The surface this nanobody covers is a mostly helical face of an ArpU family transcriptional regulator from Paenibacillus antarcticus. Small alanines and larger hydrophobic side chains lie there among charged residues.

Target sequence: MGAMEQLELFPKATESDIELAIQFLIEYPEMMAALKAMDRIGELSPSQKLLYASYKDKVETINIAVSSIIDEEVKDIIQHRYFKVSRRKYTVMRFQGKMSESTIDRRIEKGLITITNTLKVAGII

Starting nanobody: QVQLVESGGGLVQAGGSLRLSCAASGYFFFTLADGWFRQAPGKEREGVAAMVFLLGLPLYADSVKGRFTISRDKGKNTVYLQMDSLKPEDTATYYCAADFGIYGRGLEDHWGQGTQVTVSS

Modelled complex:
């Protein structure tokens, strides 16, 4: 019975899964910059074409994961935190008029769990 | 309030070398990518070289591979373009560009004013 049945119907995000997802989100702006630079500089080598395809796949999967966040406020906070600024304090400054700092942190965590689950299902992590 | 300042252009004989510099000033920002573009009279601006922080490896246009080298000074917002084995067709105004993640999306977010490179035959 054990090995035939799945242990969980939905994979649960572990702390290490969330940490890996955070690393992907931190890298997302740099992968976007790489894709843009590759688009503007001449012909890519075969190895650079493979890297381009890999970055494009990761970026598209992250876009899907972020879009899977149903709560628009959580989505806005995530996008600001990881794609528009490099430091948490700037996100706190942006949203502190609407909610407490602890609430901002809880909503970031909520968004990260959703993103992590999507990235796990996609096999990226 | 980020400013890019190119320097190092000039007149040089074919086969010679020049080193262009691009210094960023203003806010202390982390650049995601740095690049060099050039525009000859009557031509469209073309990409020459780029350095993307995450890649760790430079990108070059085919016309300059093996002759030009882009590099970045660690700990400074300064990027260089070493141009060796220069040809008359390298004559152009050279622009540096930067992608500052905070403000924009791509190398064309910020441009320098340009530095002239003229290669005589």
């Amino acid at each position: 019975m054990g090995a035939m049945e799945q242990l969980e119907l939905f994979p649960k995000a572990t702390e290490s899964d969330i940490e890996l997802a955070i690393q992907f989100l931190i890298e997302y702006p740099e992968m976007m910059a790489a894709l843009k630079a590759m688009d503007r500089i001449g012909e890519l080598s075969p190895s650079q074409k493979l890297l381009y395809a890999s970055y494009k796949d990761k970026v598209e999967t992250i876009n899907i994961a972020v879009s899977s966040i149903i709560d628009e406020e959580v989505k806005d906070i995530i996008q600001h935190r990881y794609f528009k600024v490099s430091r948490r304090k700037y996100t706190v400054m942006r949203f502190q008029g609407k909610m407490s700092e602890s609430t901002i942190d809880r909503r970031i965590e909520k968004g990260l769990i959703t993103i992590t689950n999507t990235l796990k299902v996609a096999g990226i992590i | 309030q980020v400013q890019l300042v190119e320097s190092g252009g000039g007149l040089v004989q074919a086969g010679g070398s020049l080193r262009l510099s691009c210094a960023a000033s203003g806010y202390f920002f982390f650049t995601l990518a740095d690049g060099w573009f050039r525009q000859a009279p009557g031509k469209e601006r073309e990409g020459v070289a780029a350095m993307v922080f995450l890649l760790g490896l430079p990108l070059y246009a085919d016309s300059v591979k093996g002759r030009f080298t882009i590099s970045r000074d660690k700990g400074k917002n300064t990027v260089y373009l070493q141009m060796d084995s220069l040809k008359p067709e390298d004559t152009a105004t050279y622009y540096c560009a930067a992608d500052f993640g905070i403000y924009g999306r791509g190398l064309e977010d910020h441009w320098g004013q340009g530095t002239q490179v003229t290669v005589s035959s």

Residues are numbered sequentially along each chain, without an antibody numbering scheme, and every mutation is in the nanobody. The structures and binding effects described here may be believable, but all are computed and none has been measured.

At the start, the nanobody's CDR2 lies along target residues from E30 to I41, CDR1 meets the P29 end, and CDR3 reaches K36 and R40. Each candidate is made from, and compared with, the working design: the best one so far, initially the starting nanobody.

Briefly, what does L54R/L55F do to predicted binding? In CDR2, L54 rests against the target's E30 and M31, and L55 against its A34 and M38.

Result: It impairs it. The candidate has no reliable modelled placement, and the effects of the new charge and the bulkier ring cannot be separated. The working design stays.

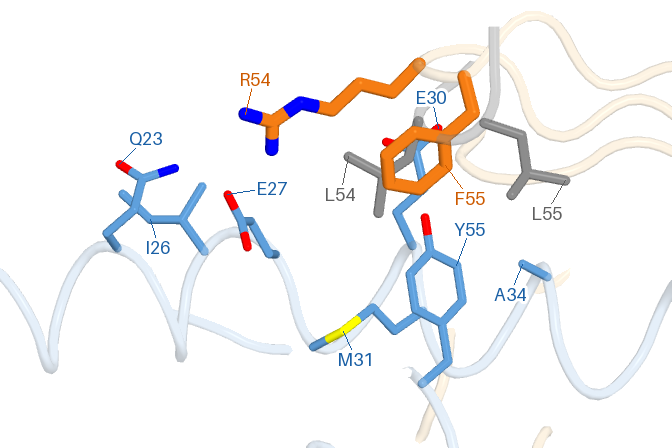
L54R/L55F near the target's E30, M31 and A34, with old side chains in gray, new ones in orange and target residues in blue. Here and below, any dashes link polar atoms that lie close in one sampled model; the description keeps to bonds found in a majority of the models.

Is L59S tolerated without loss of predicted affinity? L59, in CDR2, sits against the target's A37, M38 and I41.

Result: No, predicted affinity falls, and the binding position becomes uncertain. Serine is short and polar, so it probably cannot cover this hydrophobic patch as leucine does.

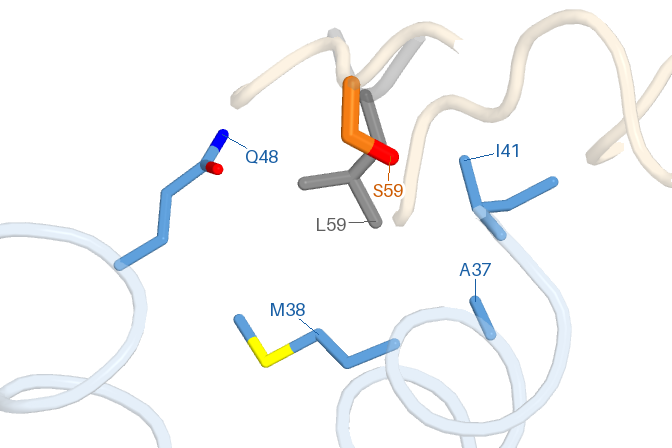
L59S, overlaid on the working design's pose, beside target residues A37, M38 and I41.

Would you estimate that L59G improves, impairs or maintains binding? It changes the same leucine over the target's A37, M38 and I41.

Result: It likely impairs binding, again without a dependable pose. Glycine removes the side chain altogether. Together with serine, this suggests that the patch needs nonpolar bulk.

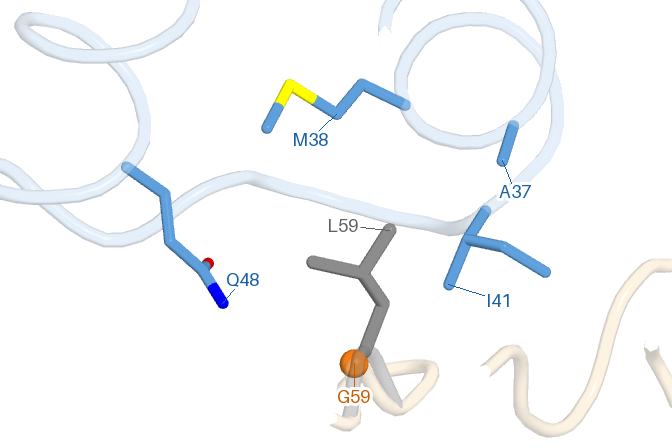
L59G, overlaid on the working design's pose, beside target residues A37, M38 and I41.

In short, how does P58I/L59K/G106P affect predicted binding? In CDR2, P58 has no consistent partner and L59 covers the hydrophobic patch. G106, in CDR3, grazes the target's K36.

Result: It impairs it, and no clear pose emerges. Lysine's charge may suit the patch poorly, but removing one proline and adding another could also reshape both loops.

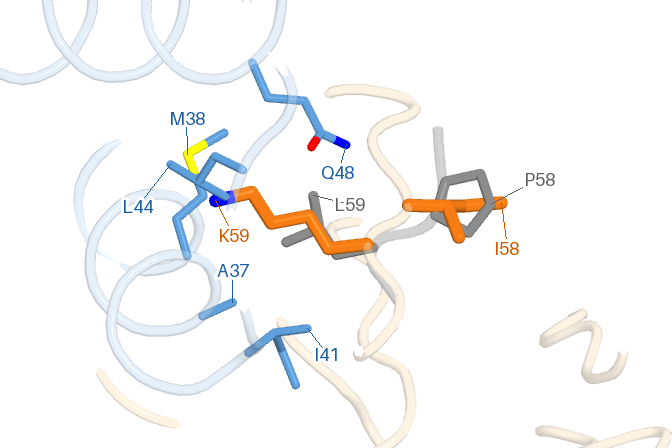
P58I and L59K, overlaid on the working design's pose, near target residues A37, M38, I41 and Q48.

Can L55I/L59M/R105Y be made without losing predicted affinity? L55 contacts the target's A34 and M38, and L59 its A37, M38 and I41. In CDR3, R105 makes a backbone hydrogen bond to the target's K36.

Result: No, affinity is predicted to drop, and the placement is unresolved. Both leucine replacements remain hydrophobic, so shape may matter, though R105Y could equally be responsible.

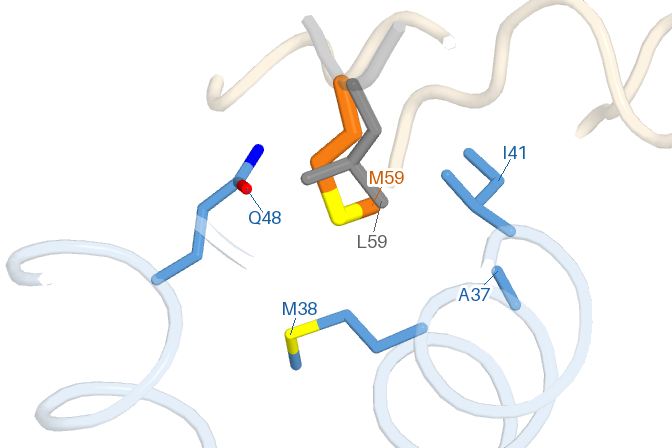
L59M beside the target's A37, M38, I41 and Q48.

Is L32Y/A33I/L59V likely to improve, impair or maintain binding? In CDR1, L32 leans on the target's P29, E30 and A33, while the nanobody's own A33 just brushes the target's A33. L59 covers its usual patch.

Result: It likely impairs binding, with no trustworthy pose. Larger CDR1 residues may crowd the helix, or valine may fall short of the patch. The starting nanobody remains the working design.

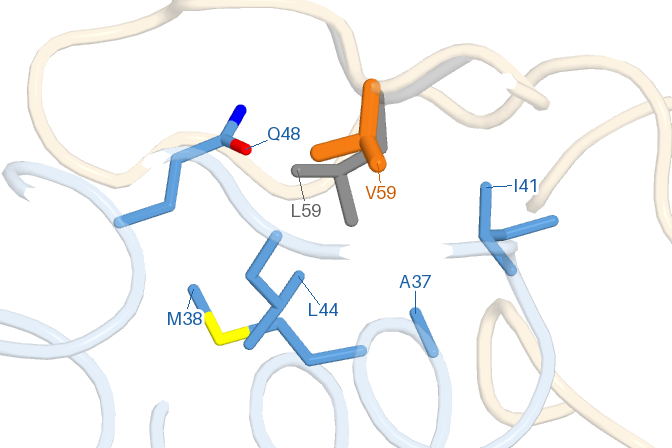
L59V, overlaid on the working design's pose, near target residues A37, M38 and I41.

Briefly, what does G101V mean for predicted binding? G101, in CDR3, makes only glancing contact with the target's K84.

Result: It impairs it, leaving the pose uncertain. So slight a contact explains little. Valine branches right beside the backbone, which may restrict the loop.

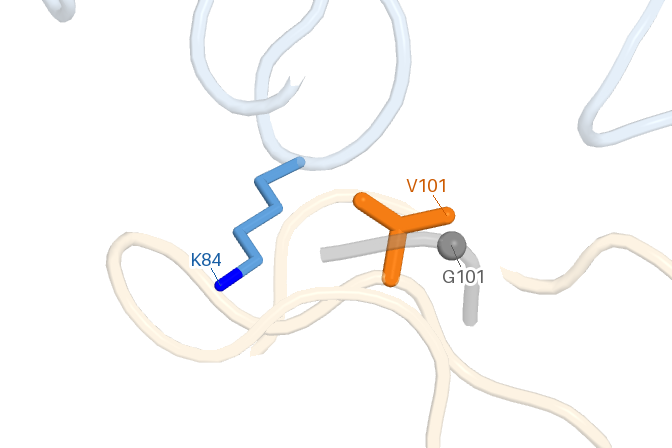
G101V beside the target's K84.

Is V52A/G101Y/L107D tolerated with predicted affinity intact? V52, in CDR2, rests on the target's A34. In CDR3, G101 and L107 lightly touch its K84 and A37, respectively.

Result: No, predicted affinity declines, and the candidate finds no convincing placement. Reduced cover over A34, a bulky ring in the loop or a charge near A37 could each contribute.

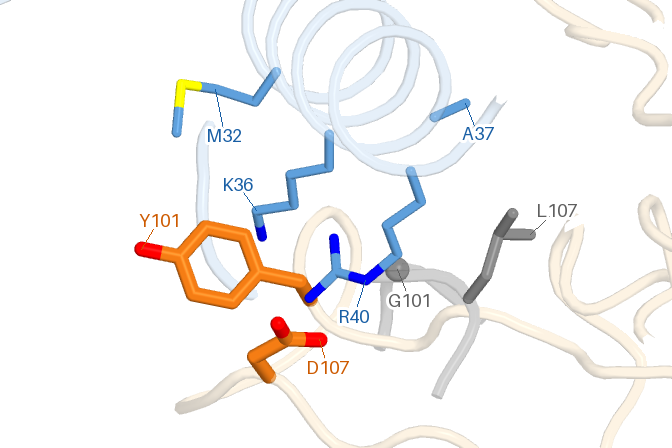
G101Y and L107D, overlaid on the working design's pose, near target residues M32, K36, A37 and R40.

What is your estimate for F53W: improved, impaired or maintained binding? F53, in CDR2, only skims the target's E30.

Result: Binding likely improves, and F53W enters the working design. W53 itself has no steady partner. The nanobody's V52 gains contact with the target's A33, while its L32, L54 and L55 lose contact with the target's E30, M31 and M38, respectively. These changes do not readily explain the gain, which may come indirectly from how the loop sits.

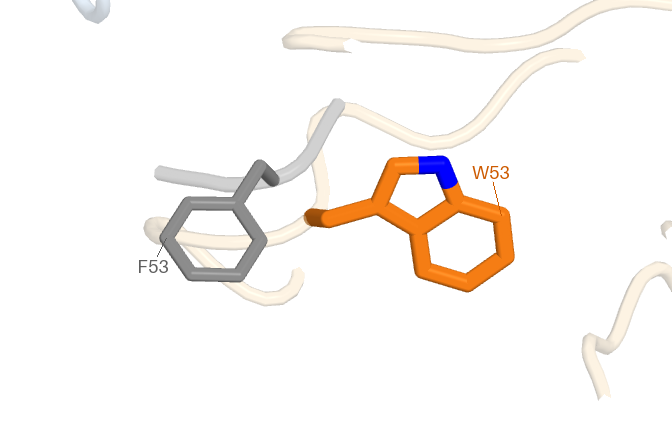
F53W, with the old nanobody overlaid on the new pose and no target residue near enough to draw.

In brief, what does L54I/Y103I/E108A do to predicted binding? L54 lies against the target's E30. In CDR3, Y103 contacts the target's K84, and E108 lies along its R40, forming a salt bridge.

Result: It impairs it severely, and no reliable pose remains. Alanine cannot form the salt bridge, but the two isoleucines may also fit poorly, so the cause is unresolved.

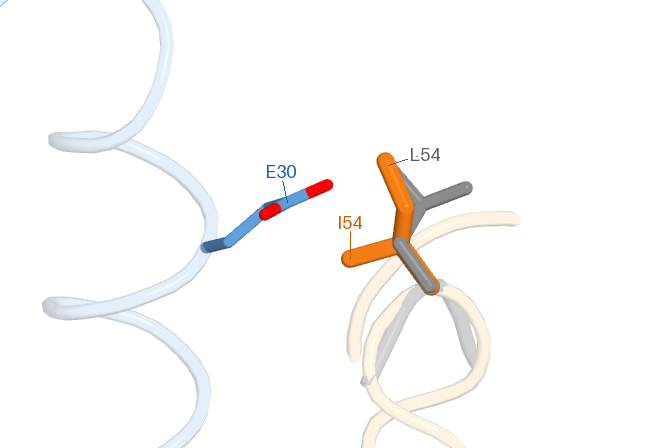
L54I, overlaid on the working design's pose, beside the target's E30.

Is L54R/L55I tolerated without loss of predicted affinity? L54 contacts the target's E30, and L55 now lies against the target's E30 and Y55.

Result: Yes, and predicted affinity even improves, so both mutations are carried forward. R54 keeps the contact with E30 and adds a salt bridge, a plausible benefit of placing a long, positive side chain beside an acid. I55 lightly touches the target's A34, L51 and Y55. The nanobody's L57 gains the target's M38 and Q48, while V52 loses the target's A33.

Both mutations appeared earlier in weaker candidates, with other partners and without W53, so their value seems to depend on context.

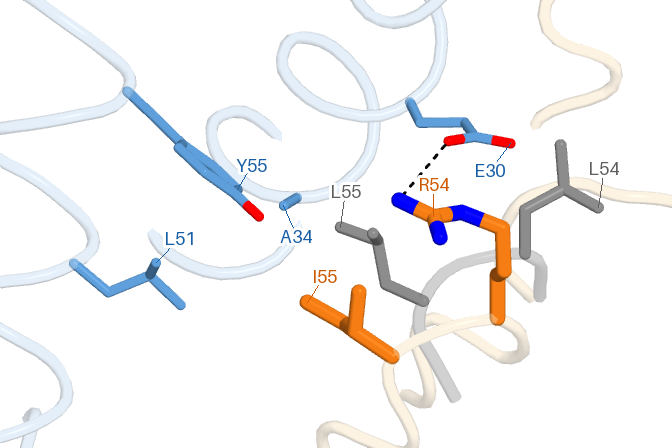
L54R/L55I among the target's E30, A34, L51 and Y55.

Would you expect V52I/D99V/G104I to improve, impair or maintain binding? V52 sits on the target's A34. In CDR3, D99 contacts the target's A33, and G104 makes a backbone hydrogen bond to its K36.

Result: It likely impairs binding greatly, with no credible pose. All three new side chains branch next to the backbone and could disturb a close fit, but none can be singled out here.

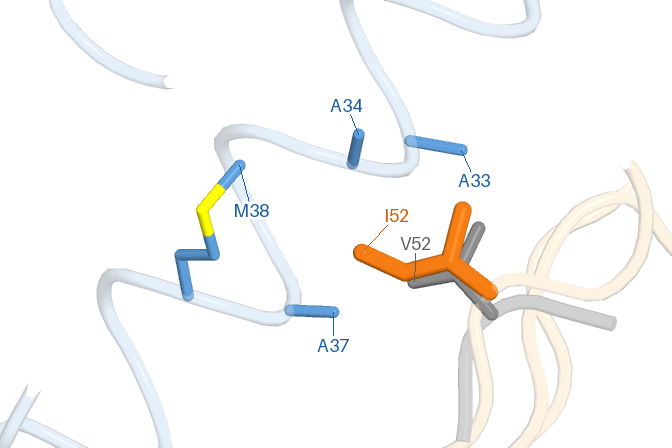
V52I facing the target's A33, A34, A37 and M38.

Briefly, what does D99V alone do to predicted binding? The aspartate rests against the target's A33, with the target's K36 and R40 nearby.

Result: It impairs it severely, and the pose is again uncertain. This mutation is therefore enough for a large loss, which leaves V52I and G104I unjudged. Valine might seem a good neighbour for alanine, but the acid probably complements the nearby positive charges or supports the shape of CDR3.

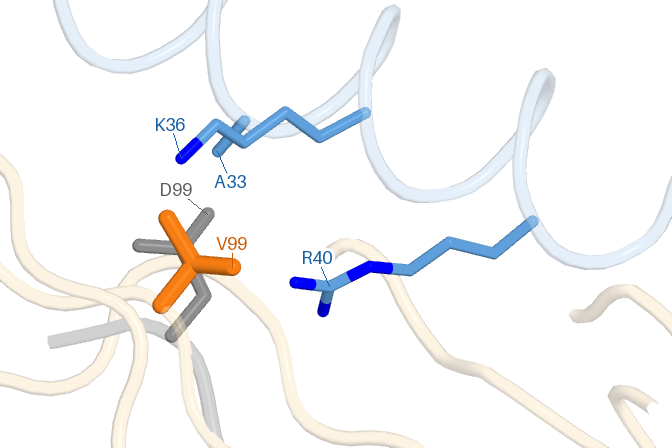
D99V near the target's A33, K36 and R40.

Can G101M be accommodated without loss of predicted affinity? In the working design, G101 just brushes the target's F83.

Result: Yes, predicted affinity even rises, and G101M is kept. M101 reaches the target's P29. The nanobody's F29 gains contacts with the target's V85, S86 and Y90, although its E108 loses the salt bridge to R40. Flexible, unbranched methionine may fit where valine and tyrosine struggle, but those were tested in the starting background, and tyrosine only in combination.

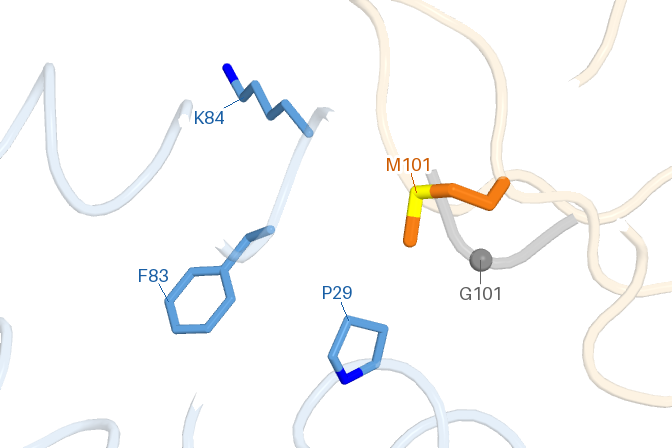
G101M near the target's P29, F83 and K84.

Would you estimate that W53L/I102V/G106K improves, impairs or maintains binding? All three positions make only faint contact: W53 with the target's E30, I102 with its K84, and G106 with its F83 and K84.

Result: It likely impairs binding greatly, and the placement becomes unreliable. Such light contacts do not explain the loss. Removing the helpful tryptophan or putting a lysine near the positive K84 may contribute.

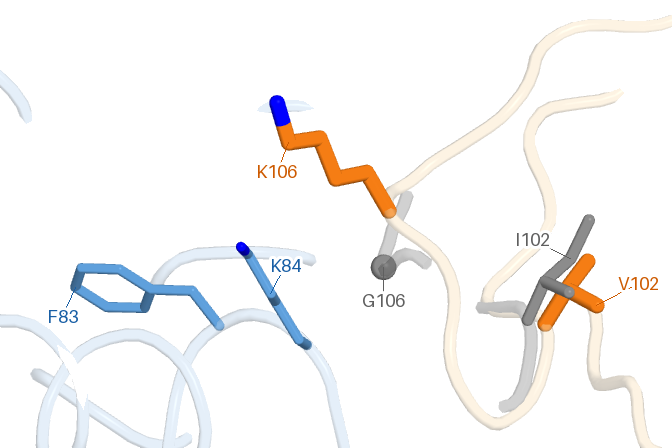
I102V and G106K beside the target's F83 and K84.

In short, how does F100T affect predicted binding? F100, in CDR3, has no lasting contact with the target.

Result: It has essentially no effect, and the working design keeps F100. T100 finds no steady partner either. The nanobody's F29 loses its contacts with the target's V85, S86 and Y90, which suggests that they contribute little.

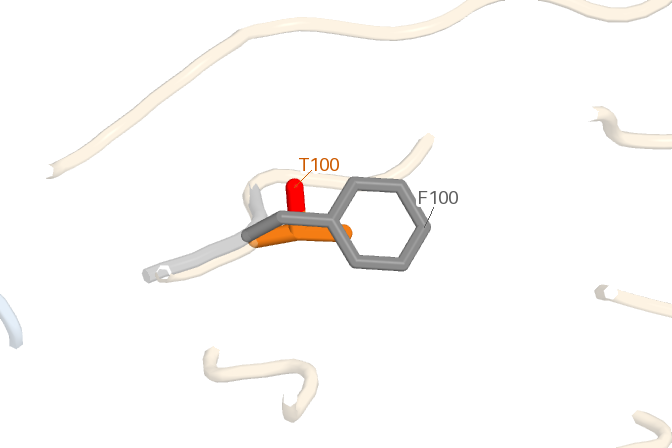
F100T, with no target residue near enough to draw.

Is F29D/A50G/Y103M tolerated without a fall in predicted affinity? F29, in CDR1, lies against the target's V85, S86 and Y90. A50, in CDR2, contacts the target's I41, and Y103 its Y90.

Result: Yes, predicted affinity even improves, and all three join the working design. D29 has no regular partner, while M103 touches both V85 and Y90. G50 only grazes I41, which the nanobody's framework residue F37 now contacts. The nanobody's R54 loses a salt bridge to the target's E27, and its D62 loses packing and a backbone hydrogen bond with the target's E43. Methionine and F37 may be taking over hydrophobic surfaces vacated by F29 and A50, but no single mutation can be credited.

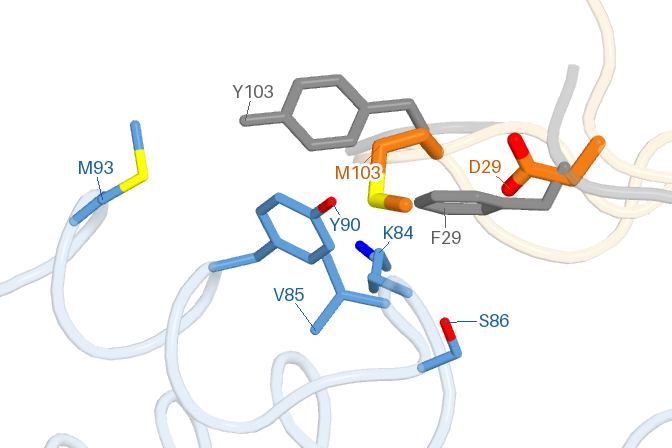
F29D and Y103M near the target's K84, V85, S86 and Y90.

Is I55A/R105Y likely to improve, impair or maintain binding? The nanobody's I55 rests against the target's Y55, and R105 lightly touches the target's K84.

Result: It likely impairs binding, so the working design stays. A55 makes a backbone hydrogen bond to the target's E30 but no longer packs against Y55. Y105 still only skims K84, and M103 loses the target's V85. Reduced hydrophobic contact may outweigh the new bond, though the two mutations cannot be separated.

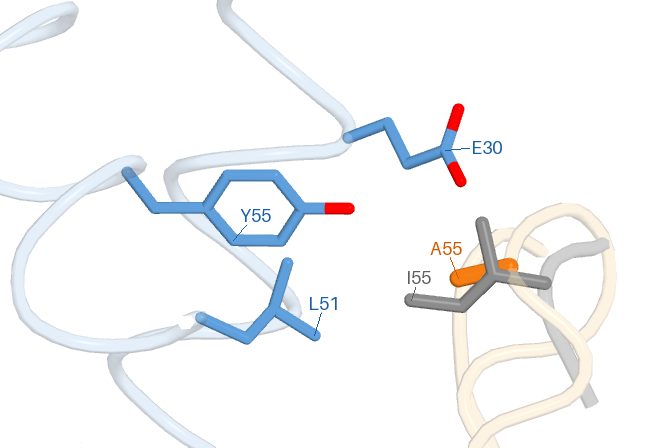
I55A among the target's E30, L51 and Y55.

The best design overall carries F29D/A50G/F53W/L54R/L55I/G101M/Y103M. It is predicted to bind far better than the starting nanobody, with a confidently modelled interface.

Final nanobody: QVQLVESGGGLVQAGGSLRLSCAASGYFDFTLADGWFRQAPGKEREGVAGMVWRIGLPLYADSVKGRFTISRDKGKNTVYLQMDSLKPEDTATYYCAADFMIMGRGLEDHWGQGTQVTVSS

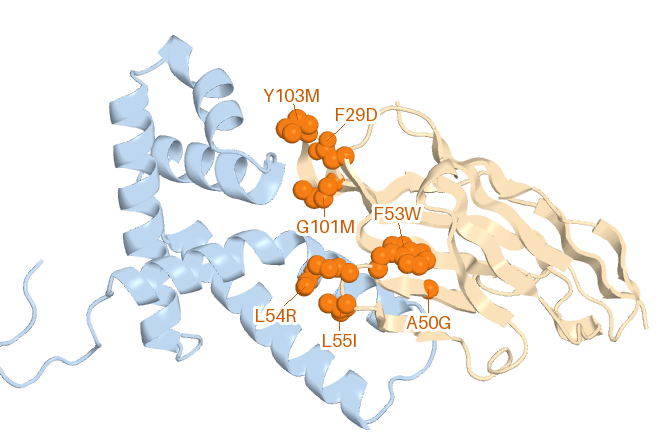
The whole final complex, with the target in pale blue, the nanobody in pale orange and the side chains that differ from the start as orange spheres.

The predictions favor hydrophobic cover along the target's helical face. Leucine at nanobody position 59 covers A37, M38 and I41, and no candidate replacing it does as well. Around it, the nanobody's V52 meets the target's A34, F37 meets R40 and I41, L57 meets M38, Q48 and L51, and I55 meets Y55. At the other end, L32 covers the target's P29, E30 and A33. Flexible methionines suit CDR3, with M101 on the target's P29 and M103 on its V85 and Y90. Tryptophan is favored at position 53 despite making little direct contact.

The predictions also favor matched charges. The nanobody's R54 pairs with the target's E30, its D99 with K36, and its D109 with K36 and R40. Backbone hydrogen bonds link the nanobody's P58 to the target's Q48 and its G104 to K84.

The clearest things to avoid, by these predictions, are serine or glycine at position 59, valine in place of D99 and, at least in the starting background, valine at 101. Mutations seen only in weaker combinations remain unproven individually.